Biochemist: What surface does this 66-residue minibinder cover on its target, a DUF1566 domain-containing protein from Undibacterium?

The target is MTIAQMTATPAATAASAISTLLTTIAIPRIDTFLAEHGGIFAGIVAGENDAPDYFLIHATSDHELFDIDWHNSVEAAQAPINGLTDWSLPTRREARLLAINCRDSFDLDSLYWTSEQNALIVGYAWMQSFLYGGQGYNHKSFKYRARAVRRVFIIQ

The starting binder is MDERLKRLAAKIVAEIKEASEKNEDARLDAYAVPPGDDKTVVIRVQVRKDGKIVERFRIIIEPVER

Modelled complex:
């Protein structure tokens, strides 16, 4: 069976649709799957430079990237998931939120690539540890895990 | 933050990983961590055997202060 086959749901009635709309302004629980967003809610990230704040959504573990170098992880994290095409590696800032809010959704024995290169050390990129909660860096040619995120901007 | 300390950490990590790959007994996975102060080099190391982490330790290099 495919994921696409499993995504069909019954449509709500008009009265139920209005009630659903009124409740959709509620903030979802952290680390719960949001079918309408194709992944798991990790929290809200403050927008920068007058950009809106956004929901951070991380992919489910069945879409995890294993044993992958940084360059390939950047590209592979952009693959479509659940019909959505705006996935990418988390920034360091976003990965910190994942570590705070979603620690147990990640493998504690593994390190996960972020999208950010080390500005001072050519050829190196930043990684998130979920065991320790801190970040480290290593050469881009080494193989680690990666997990894509997407951003759902809030109308404010 | 001292840029030289960051470069030292990266260099040490590269040497550890290269040596580990040549020895074949157990895989060491090493990576640099920003220090809590700007005086140290901190490298975390994980020992992997048969796909599992069996040991964790860290290497800390502190300068001698006068």
């Amino acid at each position: 069976m495919t994921i696409a086959q499993m995504t069909a749901t019954p449509a709500a009635t008009a009265a139920s649709a209005i009630s659903t709309l009124l409740t959709t302004i509620a903030i979802p629980r952290i680390d719960t799957f949001l079918a309408e967003h194709g992944g798991i809610f990790a929290g809200i990230v403050a927008g920068e430079n007058d950009a809106p704040d956004y929901f951070l959504i991380h992919a489910t573990s069945d879409h995890e990237l294993f044993d992958i170098d940084w360059h390939n992880s950047v590209e592979a994290a952009q693959a479509p998931i659940n019909g959505l095409t705006d996935w990418s590696l988390p920034t360091r800032r976003e990965a910190r939120l994942l570590a705070i809010n979603c620690r147990d959704s990640f493998d504690l024995d593994s390190l996960y690539w972020t999208s950010e290169q080390n500005a001072l050390i050519v050829g190196y990129a930043w990684m998130q540890s979920f065991l320790y909660g801190g970040q480290g860096y290593n050469h881009k040619s080494f193989k680690y895990r990666a997990r894509a995120v997407r951003r759902v901007f809030i109308i404010q | 933050m001292d840029e030289r300390l960051k470069r030292l950490a990266a260099k040490i990590v590269a040497e550890i990983k290269e040596a580990s790959e040549k020895n074949e007994d157990a895989r060491l996975d090493a990576y640099a961590v920003p220090p809590g102060d700007d005086k140290t080099v901190v490298i975390r190391v994980q020992v992997r055997k048969d796909g599992k982490i069996v040991e964790r330790f860290r290497i800390i290099i502190e300068p001698v202060e006068r």

Structural biologist: It covers strands and loops rich in aromatic and aliphatic side chains, including the target's Trp126, Met127, Tyr137 and Tyr144, along with the acidic Asp109. The binder's first strand makes backbone hydrogen bonds to target Tyr137 and Asn138, while its helix reaches target Leu120 and Phe142. All structures and outcomes here are computed predictions, not measurements. Each step alters the best design so far, the template.

Biochemist: Does the Y31W+A32G variant bind more tightly than the starting design?

Structural biologist: Yes, it is predicted to, and it becomes the template. In the binder's first strand, Trp31 rests against target Leu111, Met127 and Asn138 as tyrosine did, though no longer against Gly136. Binder Gly32 keeps the backbone hydrogen bond to target Tyr137 but gives up alanine's packing there. The larger ring may cover its patch better, but neither change can be credited alone.

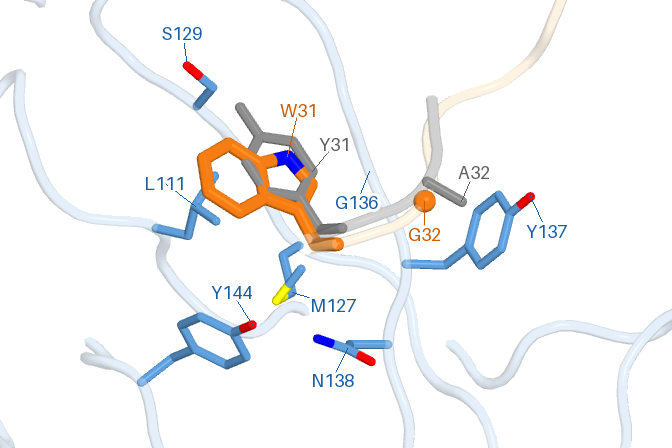
Y31W+A32G is shown with old side chains gray, new ones orange and target residues blue, including Leu111, Met127, Tyr137 and Asn138. Throughout, dashed lines are the polar contacts of just the one model drawn; the text goes by what most predictions agree on, which may be fewer bonds.

Biochemist: Rank K39R against the template: which binds more strongly?

Structural biologist: Neither; they look equivalent in the predictions, so the template stays. Both lysine and arginine are positive, and neither makes lasting contact with the target from this binder loop.

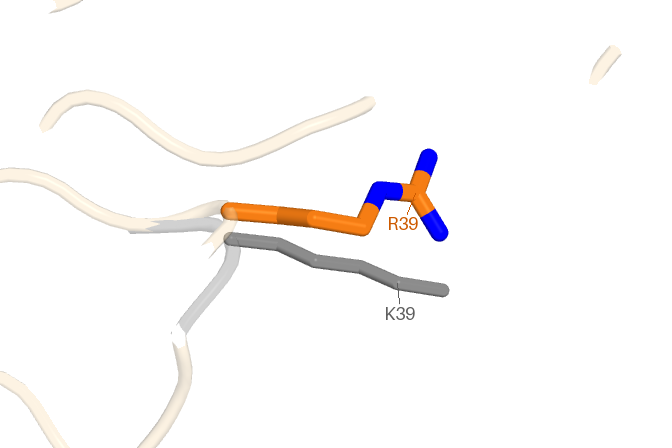
K39R is shown with no target residue close enough to draw.

Biochemist: Does D29F disrupt association with the target?

Structural biologist: Yes, predicted association is severely disrupted. Asp29, in the binder's first strand, lies against target Tyr144 and hydrogen-bonds to it. Phenylalanine's side chain cannot make that bond, which may explain why the variant has no reliable placement.

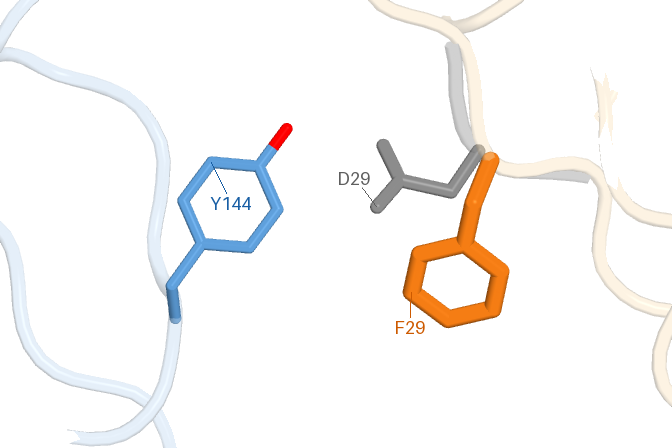
D29F is laid onto the template's pose beside target Tyr144.

Biochemist: What should W31V do to complex formation?

Structural biologist: Complex formation is predicted to be strongly disfavoured, with no convincing bound arrangement. Valine is probably too short to span target Leu111, Met127 and Asn138 as tyrosine and tryptophan both do.

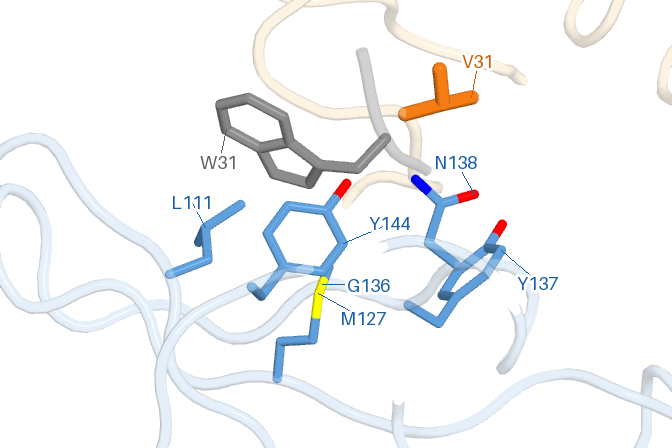
W31V is laid onto the template's pose near target Leu111, Met127 and Asn138.

Biochemist: Is R48N harmful or helpful to the complex?

Structural biologist: Neither; it is modelled as roughly neutral and is not kept. Arg48, in the binder's second strand, hydrogen-bonds to the backbone of target Asp109, which the shorter asparagine only grazes. Binder Arg56 also loses its salt bridge to target Asp109 and its contact with Leu131, so these interactions seem dispensable here.

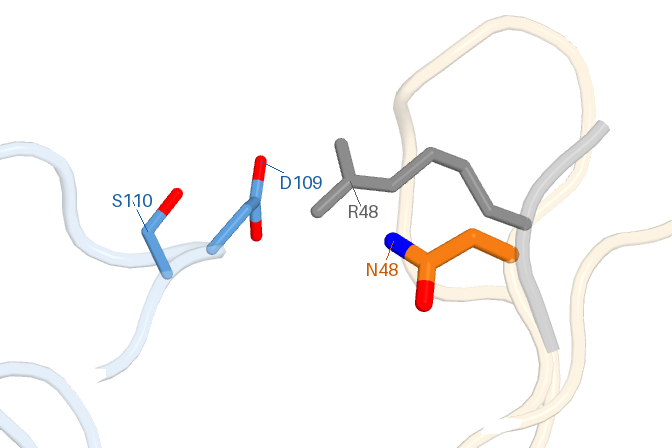
R48N is shown beside target Asp109 and Ser110.

Biochemist: Is binding impaired by D29L?

Structural biologist: Yes, predicted binding is badly impaired, and the binder's position becomes uncertain. Leucine is nearer aspartate's size than phenylalanine is, yet also cannot hydrogen-bond to target Tyr144. That suggests lost polarity matters more than added bulk.

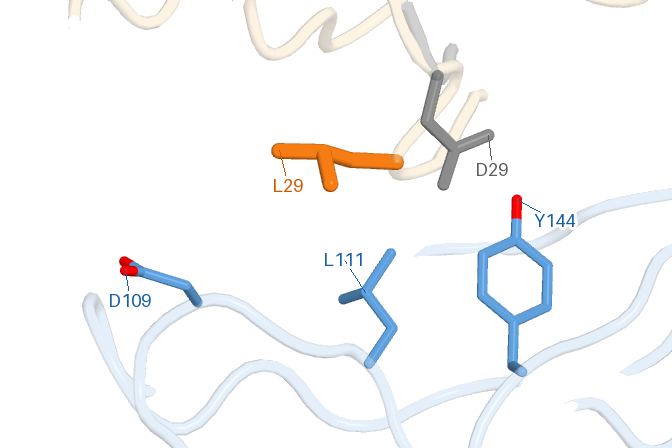
D29L is laid onto the template's pose near target Asp109, Leu111 and Tyr144.

Biochemist: Does the W31I variant bind more tightly than the template?

Structural biologist: No; computed binding is far weaker, with no trustworthy pose. Isoleucine is hydrophobic but, like valine, compact and branched. The patch around target Leu111 and Met127 appears to need a broad, flat ring.

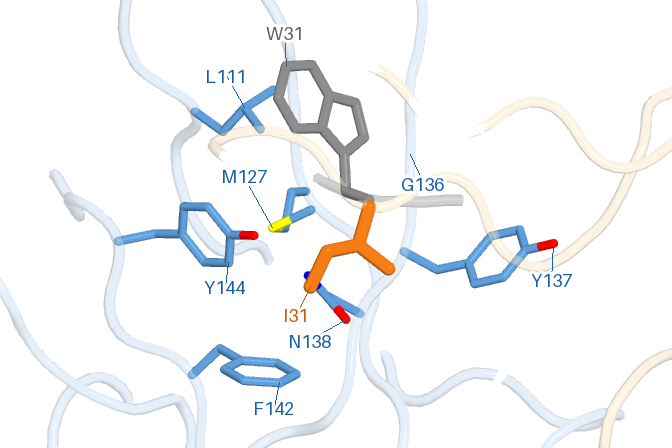
W31I is laid onto the template's pose near target Leu111, Met127 and Asn138.

Biochemist: Which binds more strongly, A30L or the template?

Structural biologist: The template, by a wide predicted margin. Ala30, in the binder's first strand, hydrogen-bonds through its backbone to target Asn138, whereas the variant finds no dependable position. Leucine has the same backbone groups, so its bulk may keep the strand from settling.

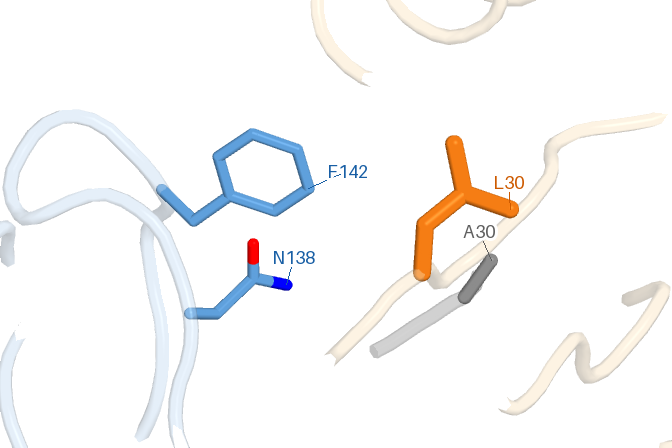
A30L is shown with target Asn138 and Phe142.

Biochemist: Does K17I+R56T disrupt association?

Structural biologist: Yes, modelled association is greatly disrupted. In the binder's helix, Ile17 still meets target Phe142 as lysine did. In its third strand, Thr56 loses arginine's salt bridge to target Asp109 and contact with Leu131, merely brushing Tyr132. Binder Gln46 also loses its hydrogen bond to the target's Asp109 backbone. Those losses may contribute, but the two changes cannot be separated.

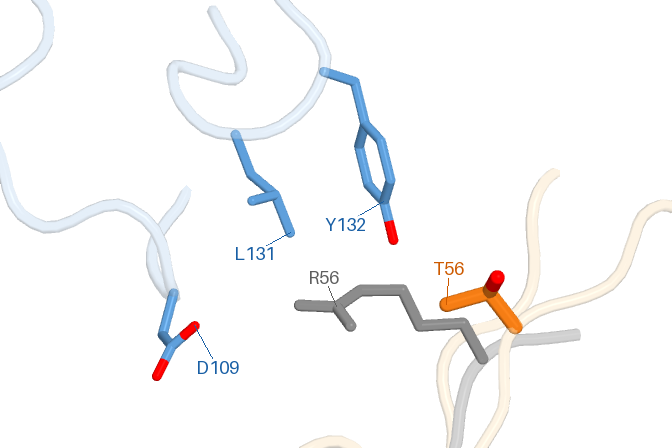
R56T is shown with target Asp109, Leu131 and Tyr132.

Biochemist: What is the expected effect of K6M on complex formation?

Structural biologist: It is predicted to be favoured, and this variant becomes the template. In the binder's helix, Lys6 hydrogen-bonds to the backbone of target Leu120; methionine instead nestles against Leu120, Trp126 and Tyr137. A flexible, uncharged chain plausibly suits that hydrophobic cluster better. Binder Met1, Arg7 and Ala10 also gain contacts with target Leu120, Ile121 and Tyr124, respectively.

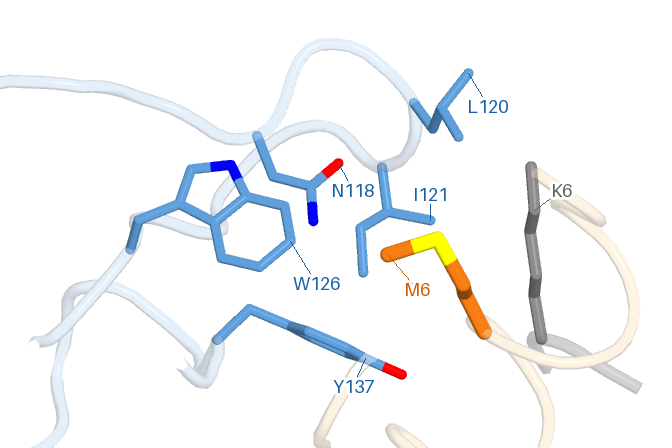
K6M is shown with the old binder laid onto the new pose, near target Leu120, Ile121, Trp126 and Tyr137.

Biochemist: Is A30D harmful or helpful?

Structural biologist: Very harmful in the prediction, which yields no settled complex. Where binder Ala30 makes its backbone bond to target Asn138, aspartate would bring extra size and a charge near target Leu111 and Met127, probably an unfavourable setting.

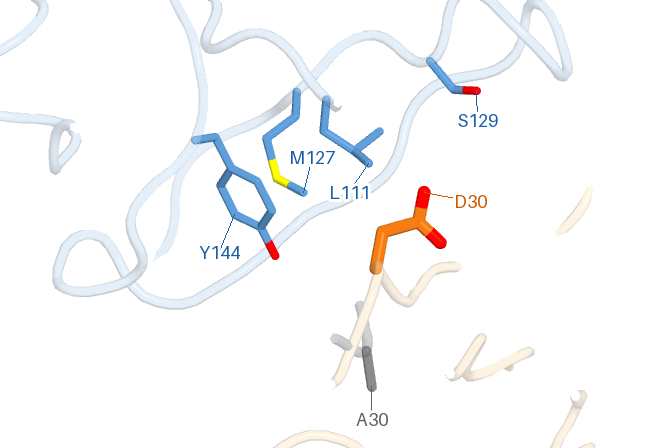
A30D is laid onto the template's pose near target Leu111, Met127, Ser129 and Tyr144.

Biochemist: Is binding impaired by A9G+V41L?

Structural biologist: Yes, it is predicted to be impaired. The binder's helix loses Ala9's slight contact with target Tyr137, while its second strand gains one through Leu41, where valine had none. That small exchange explains little. Glycine may destabilise the helix, but this step isolates neither change.

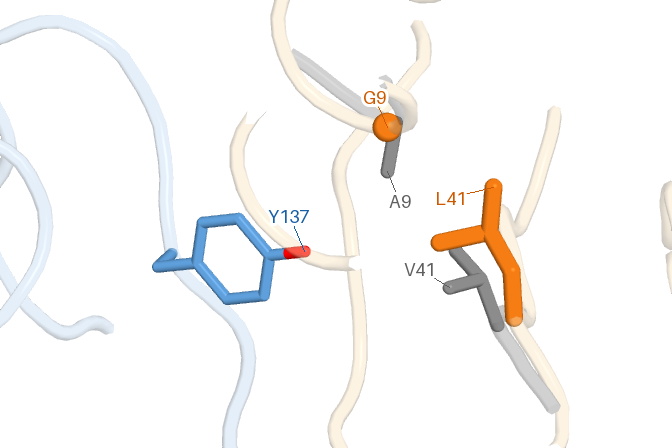
A9G+V41L is shown beside target Tyr137.

Biochemist: Does the R56W variant bind more tightly than the template?

Structural biologist: No; modelled binding is weaker. Tryptophan keeps the contact with target Leu131 and adds Tyr132, but forfeits the salt bridge to Asp109, and binder Val13 loses contact with target Phe142. The missing charge may matter, though R48N loses that bridge without penalty, so the ring's bulk could also contribute.

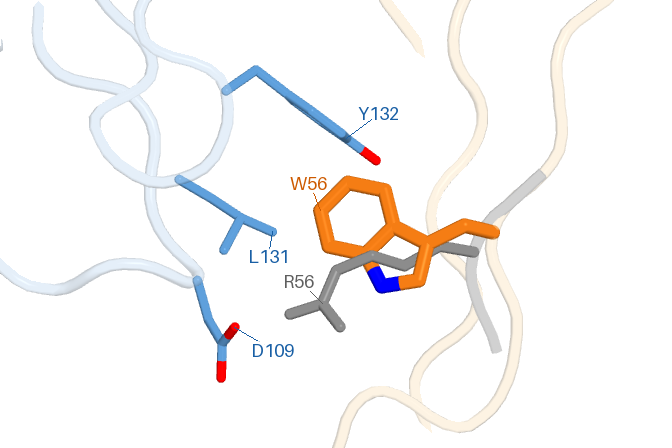
R56W is shown with target Asp109, Leu131 and Tyr132.

Biochemist: How does V33T rank against the template?

Structural biologist: Their computed binding looks equivalent, so valine stays. Both similarly shaped side chains skim target Gln135, Gly136 and Tyr137 from a binder loop. Binder Met6 gains a backbone hydrogen bond to target Tyr137, while binder Met1, Val13 and Pro34 lose contacts with target Leu120, Phe142 and Tyr137, respectively.

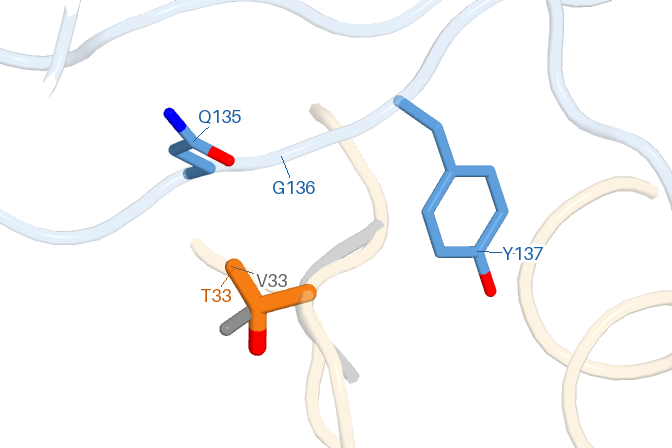
V33T is shown with target Gln135, Gly136 and Tyr137.

Biochemist: Does A9F disrupt association?

Structural biologist: Yes, severely, according to the prediction, and no clear binding mode remains. Binder Ala9 only just reaches target Tyr137, but a light contact need not mean spare room. A phenyl ring probably crowds the space between helix and target.

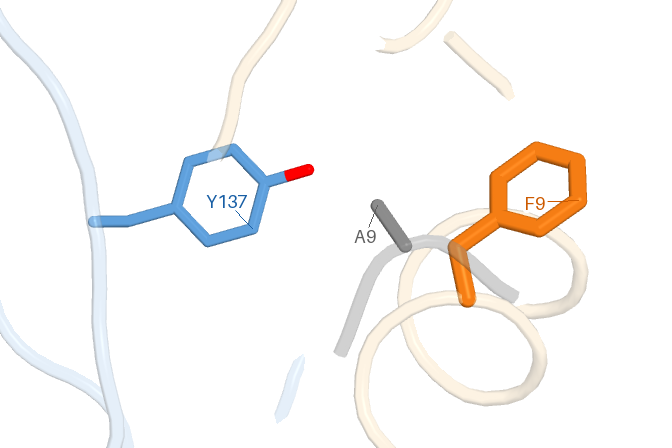
A9F is laid onto the template's pose beside target Tyr137.

Biochemist: What should A30L do to complex formation now that the template carries Met6?

Structural biologist: It is again predicted to be strongly disfavoured, with no reliable placement. The helix's new contacts apparently cannot offset extra bulk where the binder's strand bonds to target Asn138.

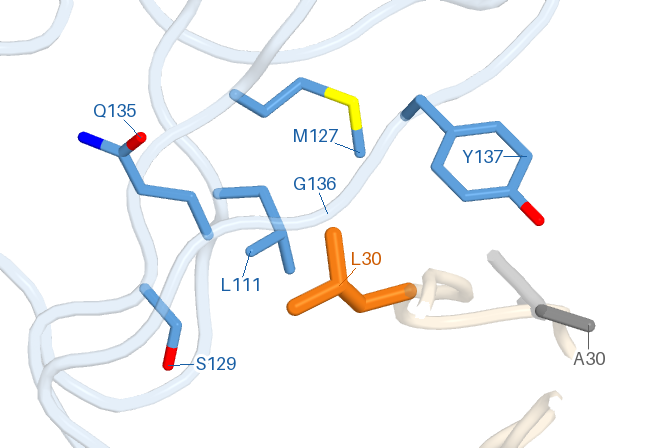
A30L is laid onto the template's pose near target Leu111, Met127 and Tyr137.

Biochemist: Is A30G harmful or helpful?

Structural biologist: It is predicted to be very harmful, leaving the bound arrangement unresolved. Crowding cannot explain this one. Glycine may loosen the strand that bonds to target Asn138, or leave a gap. Taken with leucine and aspartate, it suggests that alanine's methyl group is a close fit.

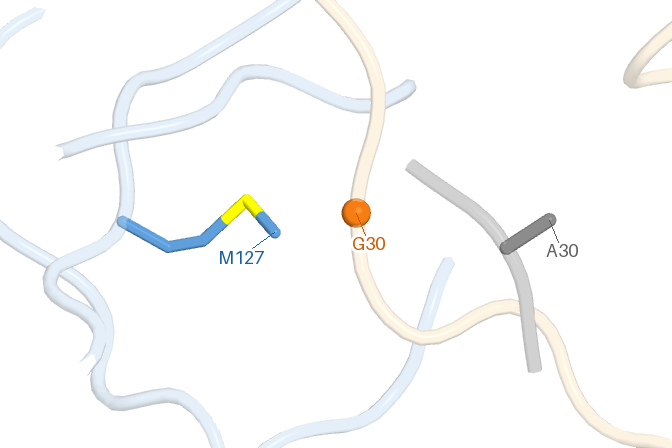
A30G is laid onto the template's pose beside target Met127.

Biochemist: Is binding impaired by G36D?

Structural biologist: Not at all; predicted binding is enhanced, and this becomes the template. Neither glycine nor aspartate makes sustained target contact from this binder loop, although binder Met1 now lies against target Tyr137. The effect may be indirect, through loop shape or charge; the contacts do not settle it.

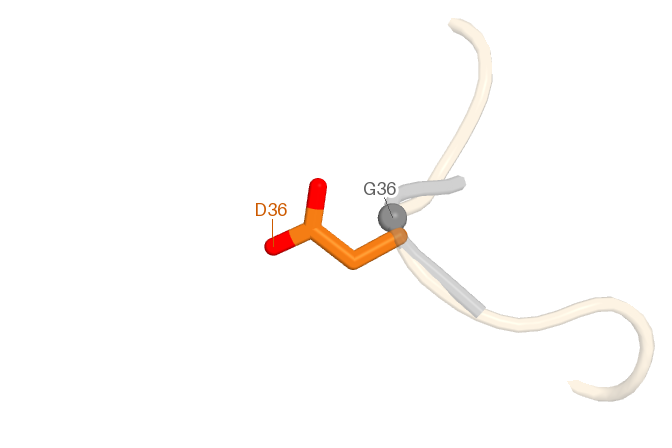
G36D is shown with no target residue close enough to draw.

Biochemist: Does the V33L variant bind more tightly than the template?

Structural biologist: No; it is expected to bind more weakly. Like valine, leucine only brushes target Gln135, Gly136 and Tyr137, but binder Met1 loses its contact with Tyr137. Since threonine is tolerated, this loop position may prefer a compact side chain branched near the backbone.

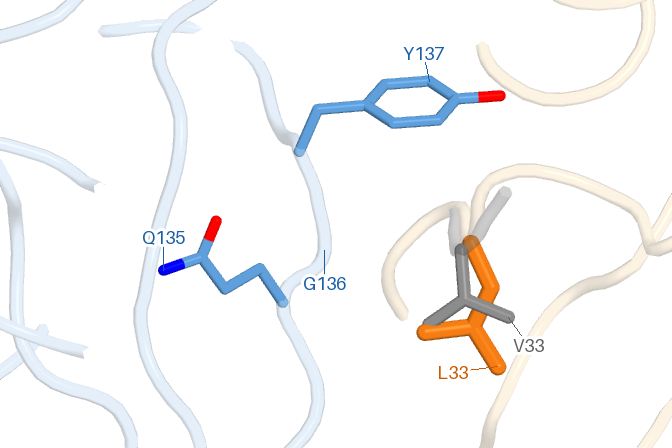
V33L is shown with target Gln135, Gly136 and Tyr137.

Biochemist: Which design comes out best overall?

Structural biologist: The one carrying K6M+Y31W+A32G+G36D. It is predicted to bind far better than the start, with a confidently modelled interface.

Its sequence is MDERLMRLAAKIVAEIKEASEKNEDARLDAWGVPPDDDKTVVIRVQVRKDGKIVERFRIIIEPVER

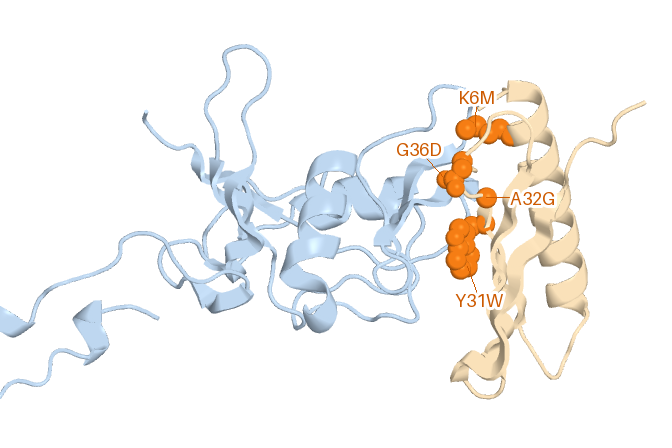
The final complex is shown with the target pale blue, the binder pale orange and side chains that differ from the start as orange spheres.

Biochemist: So what does this target want from a binder?

Structural biologist: The predictions favour a closely fitted first strand, bonded through its backbone to target Tyr137 and Asn138. On that strand they favour a polar Asp29 for target Tyr144, alanine at 30, and a broad aromatic at 31 over target Leu111 and Met127, best as tryptophan paired with Gly32. In the binder's helix, they favour hydrophobic Met6 against target Leu120, Ile121, Trp126 and Tyr137, and a small alanine at 9. Binder Arg56 is preferred beside target Asp109 and Leu131, and binder Asp36 helps without steady contact.

They argue against hydrophobic replacements at binder position 29, against leucine, aspartate or glycine at 30, against branched aliphatics at 31, and against large rings at 9 or 56 and leucine at 33. Arginine at 39, asparagine at 48 and threonine at 33 are tolerated but bring no predicted gain.